Residue replacements in a nanobody designed against a RelE family toxin

The target is the RelE family toxin component of a toxin-antitoxin system.

Target sequence: MKIRSVIAYKHYFIDFVKSLPEKMQDKIIKTIQYVETLQMVPEKYLKHIEGAKGLYEIRAKFSSDIVRVFCFFDGEKLVILLSGFQKKTQKTPKKEIERAMKLMQEYFKEKERK

Starting nanobody, numbered sequentially along the chain: QVKLEESGGGLVQAGGSLRLSCAASGRTFLVPRLGWFRQTPGKERELVAAIRTYGPSTHYADSVKGRFTISRDNAKSTVYLQMNSLKPEDTAVYYCAALQSLNTVLYWGPGTQVTVSS

Predicted starting complex, target first:
Amino acid sequence: MKIRSVIAYKHYFIDFVKSLPEKMQDKIIKTIQYVETLQMVPEKYLKHIEGAKGLYEIRAKFSSDIVRVFCFFDGEKLVILLSGFQKKTQKTPKKEIERAMKLMQEYFKEKERK
Amino acid sequence: QVKLEESGGGLVQAGGSLRLSCAASGRTFLVPRLGWFRQTPGKERELVAAIRTYGPSTHYADSVKGRFTISRDNAKSTVYLQMNSLKPEDTAVYYCAALQSLNTVLYWGPGTQVTVSS
């Protein structure tokens, strides 16, 4: 039962997921399915990025690797996927956050033009 | 939601070939695999072939290995099953399927009949 819709902004998510090992692809896709279906999404799957208003990351762990996909909400029930990255490190790099914020701004700018 | 529509079924003589097509629409980017099952009356559907949405990996049932080839055209969101050297035993309804895993189906197509005459 879906309670949110998730869409991908342009090519960014699709190009990223193509770059992942098959088992990690399965994990991130399953995690996104949880974002669509769970009333309360645990923080291990979806976390707000402190210092980046409106920006969230979807997180999937496989073995020692962590895959993160940036996203944001457009209204209560629509989630827009942006860029992703794969790193073992605990902190999300500042450059990746800046890239995702730029994509989010582009999305809303395009939406304003109709 | 994913909608699947099969085409290309029909009647063919043993030794012949058919190509099945499955057009997928909707939120296909969240489907890990697409594939084909088949069913004869009184039996359960059996997996024939599957292909990953992201990457080249394929899977085939032993009974069709070397004779059937699964492929996809990403631009058309279409998956194909090329069936060569057909045998009467291949007679079945063939279903396109969207798969979470080789053991778990998310969505089914309506099916298309393949009949192989001797």
């Amino acid at each position: 039962m879906k309670i949110r819709s998730v869409i991908a902004y342009k090519h960014y998510f699709i190009d990223f997921v193509k770059s992942l090992p098959e088992k990690m692809q399965d994990k991130i896709i399953k995690t996104i399915q949880y974002v669509e279906t769970l009333q309360m999404v645990p923080e291990k799957y979806l976390k707000h990025i402190e210092g980046a208003k409106g920006l969230y990351e979807i997180r999937a762990k496989f073995s020692s690797d962590i895959v993160r996909v940036f996203c944001f909400f457009d209204g209560e029930k629509l989630v827009i996927l942006l860029s992703g990255f794969q790193k073992k490190t605990q902190k999300t790099p500042k450059k990746e956050i800046e890239r995702a914020m730029k994509l989010m701004q582009e999305y809303f700018k395009e939406k304003e033009r109709k | 939601q994913v909608k699947l529509e099969e085409s290309g079924g029909g009647l063919v003589q043993a030794g012949g070939s058919l190509r099945l097509s499955c057009a997928a629409s909707g939120r296909t980017f969240l489907v890990p695999r697409l594939g084909w099952f088949r069913q004869t009356p009184g039996k359960e559907r059996e997996l024939v072939a599957a292909i990953r949405t992201y990457g080249p990996s394929t899977h085939y049932a032993d009974s069709v290995k070397g004779r059937f080839t699964i492929s996809r055209d990403n631009a058309k969101s279409t998956v194909y099953l090329q069936m060569n050297s057909l045998k009467p035993e291949d007679t079945a309804v063939y279903y396109c399927a969207a798969l979470q895993s080789l053991n778990t189906v998310l969505y089914w197509g309506p099916g298309t009949q393949v009949t192989v005459s001797s």

All structures and outcomes here are computed predictions, with no affinity measurements behind them.

Variant 1. With L34M and S57T, predicted affinity is higher than for the starting nanobody. In CDR2, T57 keeps the hydrogen bond that serine makes to target E22 and also packs against that residue, plausibly through its extra methyl group. Position 34, in CDR1, has no stable target contact before or after, although an indirect contribution cannot be excluded. Both replacements enter the working design.

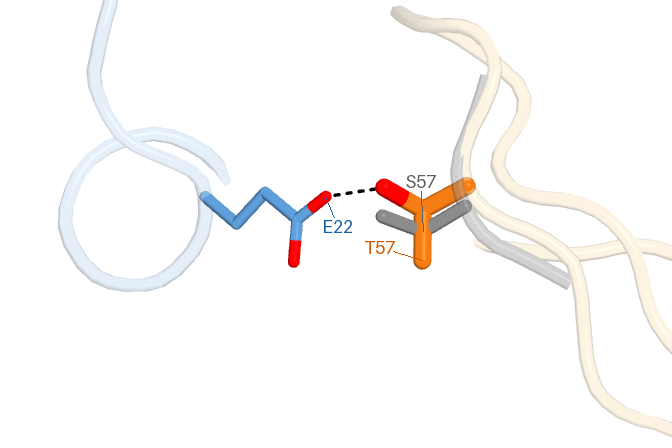
S57T beside target E22, with the old side chain in gray, the new one in orange and the target in blue. These views use one predicted model apiece and draw its polar contacts as dashes; the text goes by what most predictions agree on, which may be fewer bonds.

Variant 2. Combining R27L, F29Y and R52Y gives a far lower predicted affinity, and the working design is kept. In that design, binder R27 forms a salt bridge with target E36, binder F29 rests on target I7, F13 and L81, and binder R52 engages target E22, Q25 and D26. The variant cannot be placed reliably on the target. Removing two positive charges or bringing a hydroxyl to a nonpolar patch could each be responsible.

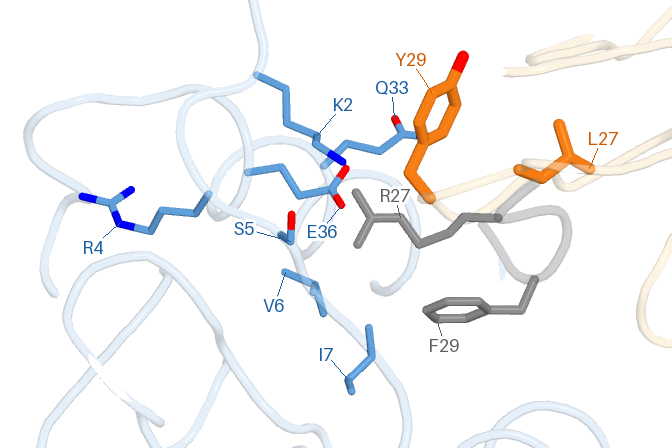
F29Y and R27L superimposed on the earlier design's pose, near target residues including V6, I7 and E36.

Variant 3. The single replacement G55S raises predicted affinity. Glycine at this CDR2 position makes no lasting contact, whereas serine hydrogen-bonds to target E22 and packs against it. A small hydroxyl side chain appears to suit this glutamate, which binder R52 and T57 already engage. S55 is carried forward.

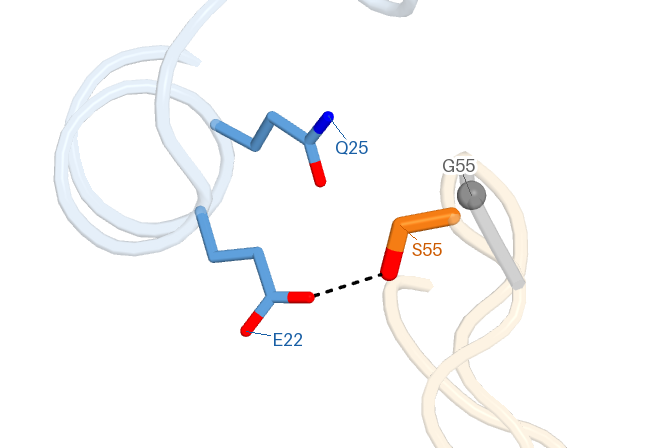
G55S with target E22 and Q25.

Variant 4. Predicted affinity is higher with F29L, L30W and Y54F, and all three join the working design. Binder position 29 gives up target I7, A8, F13 and I14 and now only grazes K2. Binder W30 takes over target F13 and I14, adds packing and a hydrogen bond at V6, and retains leucine's contacts with I32 and Q33. Binder F54 keeps tyrosine's contacts, so the hydroxyl seems dispensable. The salt bridges from binder R27 and R33 to target E36 and D26, respectively, are lost. The indole's broad packing may outweigh these losses, but its share is not isolated.

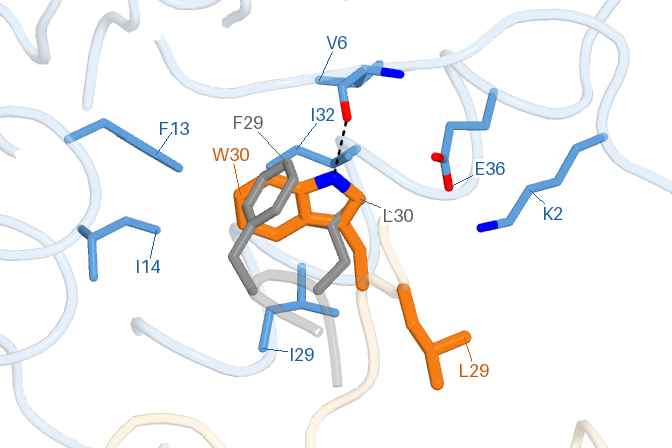
L30W and F29L among target residues including K2, V6, F13, I14 and I32.

Variant 5. W30K, R52Q and F54L together lower predicted affinity sharply and are discarded. No dependable binding arrangement emerges, so any explanation rests on the old contacts. Lysine puts a charge where tryptophan covers nonpolar target residues, glutamine cannot form arginine's salt bridges to target E22 and D26, and leucine offers less surface to target I14, V17, K18 and I29.

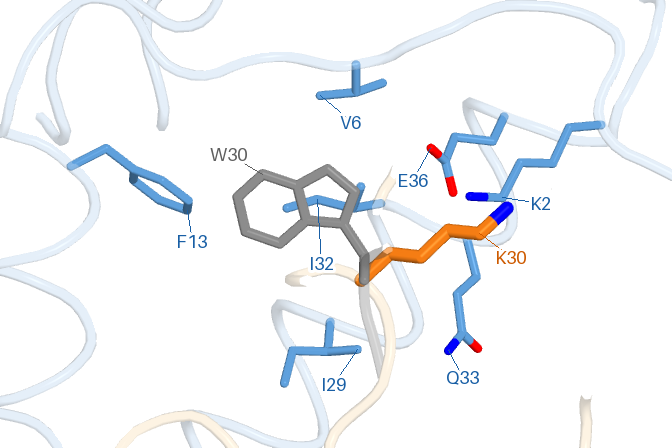
W30K overlaid on the earlier design's pose, near target residues including V6, F13, I32 and Q33.

Variant 6. The pair R27D and L106I leaves predicted affinity about the same, and neither is adopted. Binder R27 lies against target K2 and S5 and hydrogen-bonds to the backbone of target R4, while aspartate only brushes K2 and S5. In CDR3, position 106 scarcely reaches target Q33 with either side chain.

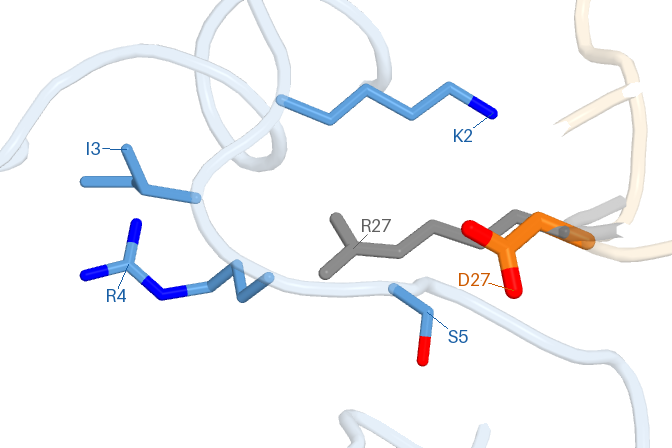
R27D, from the paired replacement, beside target K2, I3, R4 and S5.

Variant 7. R27D alone also has little effect on predicted affinity, so R27 stays. The arginine's packing and hydrogen bond again give way to faint contact with target K2 and S5. Because even a charge reversal is tolerated, these contacts near the target's N-terminus probably contribute little to the working design.

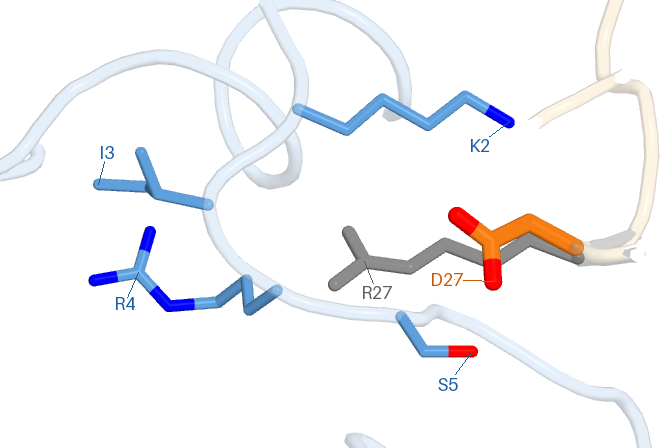
R27D alone beside target K2, I3, R4 and S5.

Variant 8. For F54W with Q100S, predicted affinity is far lower, and the variant is dropped. Its position on the target is uncertain. Tryptophan may be too bulky for the site that binder F54 occupies among target I14, V17, K18 and I29. Serine may also be too short to keep the hydrogen bond from Q100, in CDR3, to target Q33. The two effects cannot be separated.

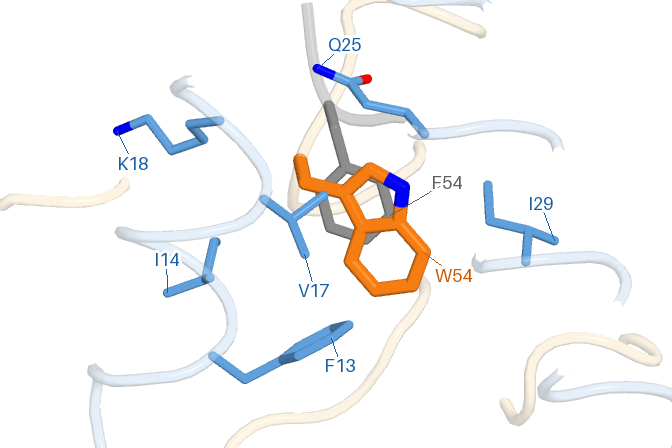
F54W placed on the earlier design's pose, with target F13, I14, V17, K18, Q25 and I29.

Variant 9. R27N, R52S and T57R bring a large fall in predicted affinity and are not retained. Binder S52 loses all of arginine's contacts with target E22, Q25 and D26. The nanobody shifts, its S55 parts from target E22, and its N27 only skims target Y9. Binder R57 does form a salt bridge with target E22, but in this combination a nearby arginine apparently cannot stand in for R52.

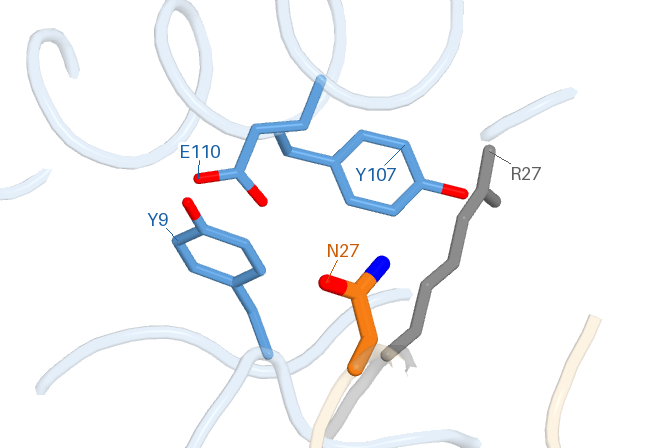
R27N with the old binder laid onto the new pose, showing target Y9, Y107 and E110.

Variant 10. Predicted affinity is lower with P32R, T57S and L106W, leaving the working design unchanged. In CDR1, position 32 trades packing on target I29 for packing and a salt bridge with target D26. Binder W106 now leans on target Q33, and binder S57 keeps the hydrogen bond to target E22. These contacts do not readily explain the decline, although losing proline's rigidity and nonpolar contact could contribute.

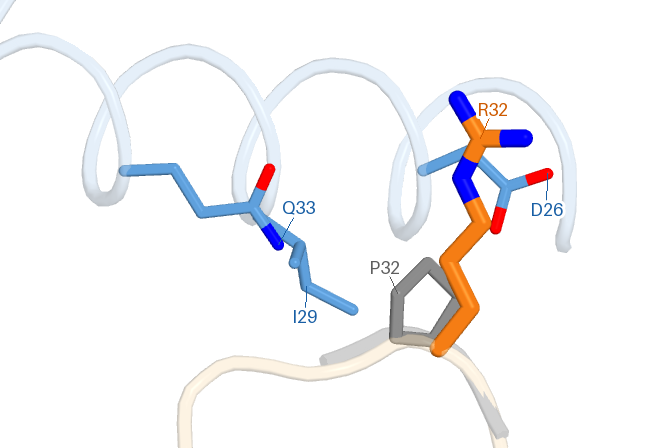
P32R with target D26, I29 and Q33.

Variant 11. Introducing L29E and T57I lowers predicted affinity, and both are set aside. Binder position 29 loses only a marginal contact with target K2. Binder I57 packs against target E22 but has no hydroxyl to bond with it, and that glutamate also loses its salt bridge to binder R52 and its contacts with binder S55. Disruption of this polar cluster is the likelier cause, though the new charge at position 29 may matter too.

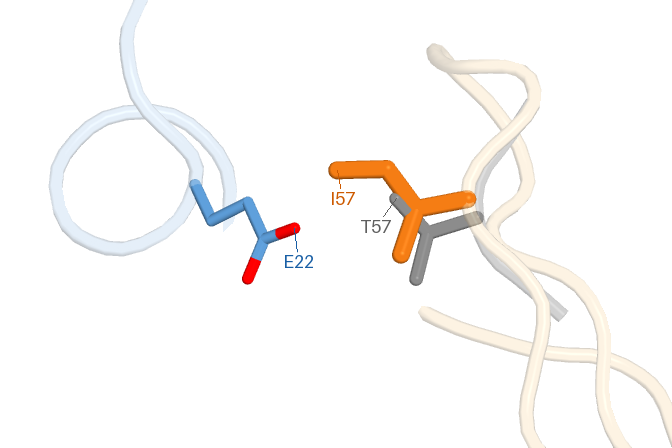
T57I next to target E22.

Variant 12. With R27G and S55N, predicted affinity is essentially unchanged, as is the working design. Binder G27 has no stable target contact, and binder N55 exchanges serine's hold on target E22 for a slight touch on Q25. Binder F54 loses its backbone hydrogen bond to target Q25, while binder P32 gains packing on target D26. The contacts leave it unclear why serine can be given up here after helping in variant 3.

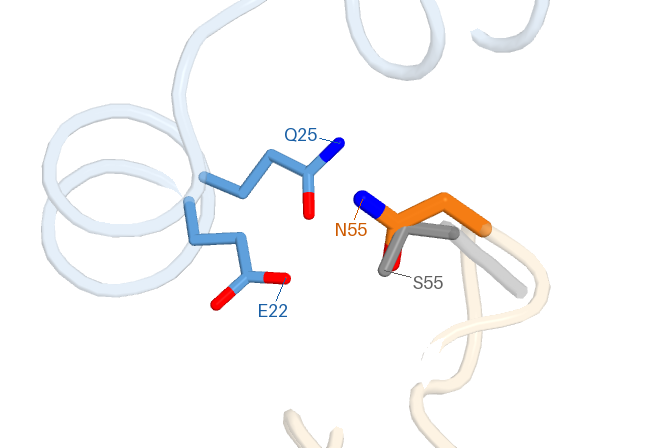
S55N with target E22 and Q25.

Variant 13. W30E by itself makes predicted affinity far lower, so tryptophan is retained. Glutamate keeps the backbone hydrogen bond to target Q33 but abandons target V6, F13, I14 and I32. It forms a salt bridge with target K2 while sitting close to the like charge of target E36. New packing by binder R27 and L29 around target I7 does not compensate. This single replacement points to W30 as a hydrophobic anchor.

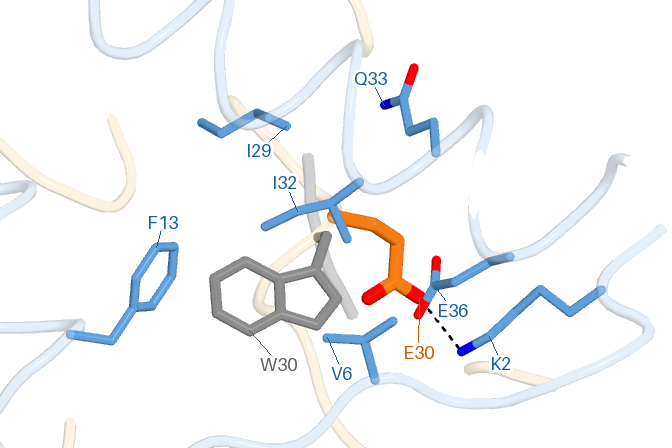
W30E among target residues including K2, V6, F13, I32, Q33 and E36.

Variant 14. Predicted affinity drops steeply with Q100F, which is rejected. The variant has no trustworthy modelled placement, so its new contacts are unknown. Phenylalanine cannot reproduce the hydrogen bond from the glutamine side chain to target Q33, and its ring may also crowd the site. Together with variant 8, this suggests a preference for a polar side chain of glutamine's reach.

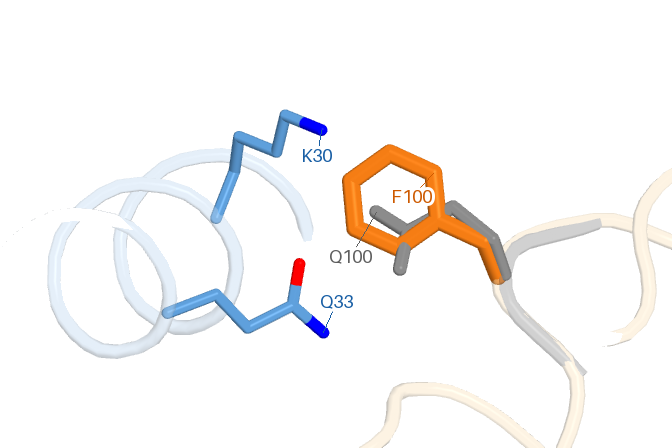
Q100F superimposed on the earlier design's pose, with target K30 and Q33.

Variant 15. R27K yields about the same predicted affinity and is not taken up. Lysine loses arginine's contacts with target K2, R4 and S5 and lies near the like charge of target K77. The lack of a clear penalty agrees with the tolerance of aspartate here.

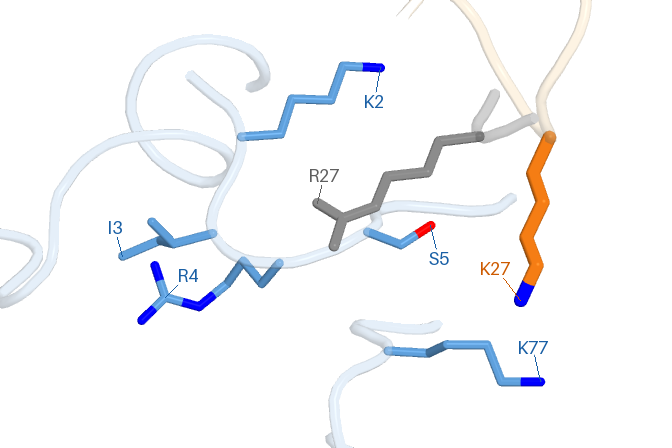
R27K with target K2, I3, R4, S5 and K77.

Variant 16. When W30L accompanies T57S, predicted affinity is lower, and the working design stands. Binder L30 contacts target I29 and I32 and keeps the backbone hydrogen bond to Q33, but does not reach V6, F13 or I14. Binder S57 still bonds to target E22. Reduced nonpolar coverage is a plausible cause, although T57S undoes part of variant 1 and may share responsibility.

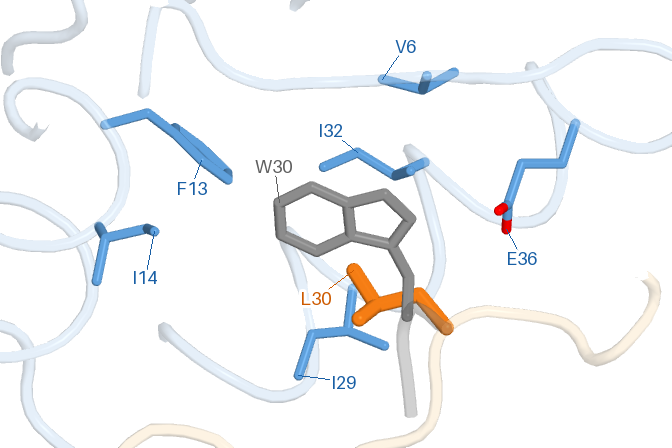
W30L with target V6, F13, I14, I29, I32 and E36.

Variant 17. Y107E makes no appreciable difference to predicted affinity and is not carried forward. This CDR3 tyrosine makes only glancing contact with target K2, and glutamate forms no steady contact in its place. An opposite charge in the lysine's neighborhood is evidently not enough to create a salt bridge.

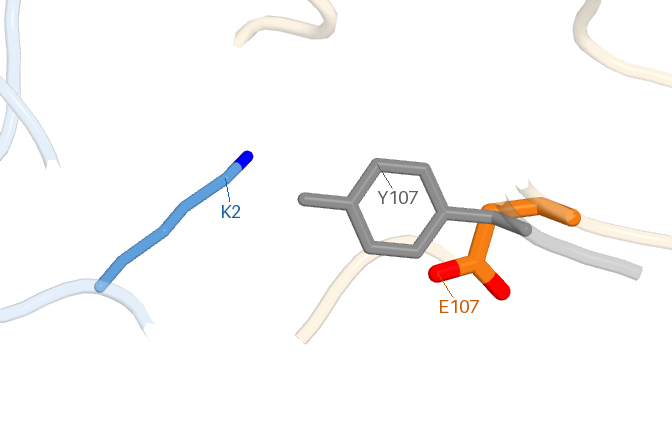
Binder Y107E near target K2.

Variant 18. Predicted affinity stays roughly level with T28F and Y107R, and neither is kept. In CDR1, the backbone hydrogen bond from position 28 to target K2 fades to a light touch. Binder R107 finds no stable partner, and binder S55 no longer packs on target E22. These contacts appear to be of minor importance.

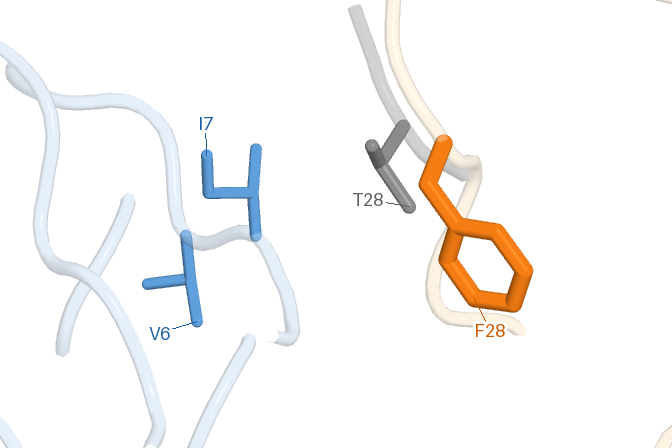
T28F with target V6 and I7.

The best design overall is variant 4, which carries F29L, L30W, L34M, Y54F, G55S and S57T. Its predicted affinity is far higher than that of the starting nanobody, and its interface is modelled with confidence.

Final sequence: QVKLEESGGGLVQAGGSLRLSCAASGRTLWVPRMGWFRQTPGKERELVAAIRTFSPTTHYADSVKGRFTISRDNAKSTVYLQMNSLKPEDTAVYYCAALQSLNTVLYWGPGTQVTVSS

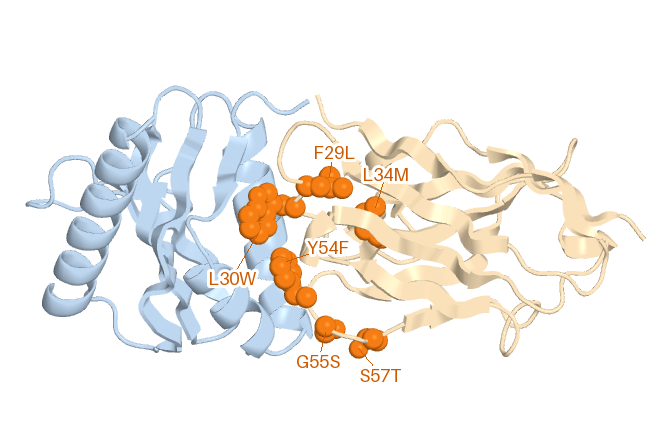
The final complex, with the target in pale blue, the binder in pale orange and the side chains that differ from the start as orange spheres.

The predictions favor a binder that covers the target's nonpolar surface with aromatic side chains. Tryptophan at binder position 30 spans target V6, F13, I14 and I32, while phenylalanine at 54 covers target I14, V17, K18 and I29, as tyrosine also does. Binder P32 adds packing on target I29. For the polar patch of target E22, Q25 and D26, they favor arginine at binder position 52, supported by small hydrogen-bonding residues such as serine at 55 and threonine at 57. Glutamine is preferred at binder position 100, opposite target Q33.

The clearest things to avoid are an acidic residue at binder position 30 and a bulky nonpolar ring at 100. Predicted affinity is also lower whenever binder R52, P32 or T57 is replaced, or position 54 becomes leucine or tryptophan, although that evidence comes only from combined replacements. Binder positions 27, 28 and 107 appear tolerant, and new salt bridges do not rescue the variants that give up central packing or hydrogen bonds.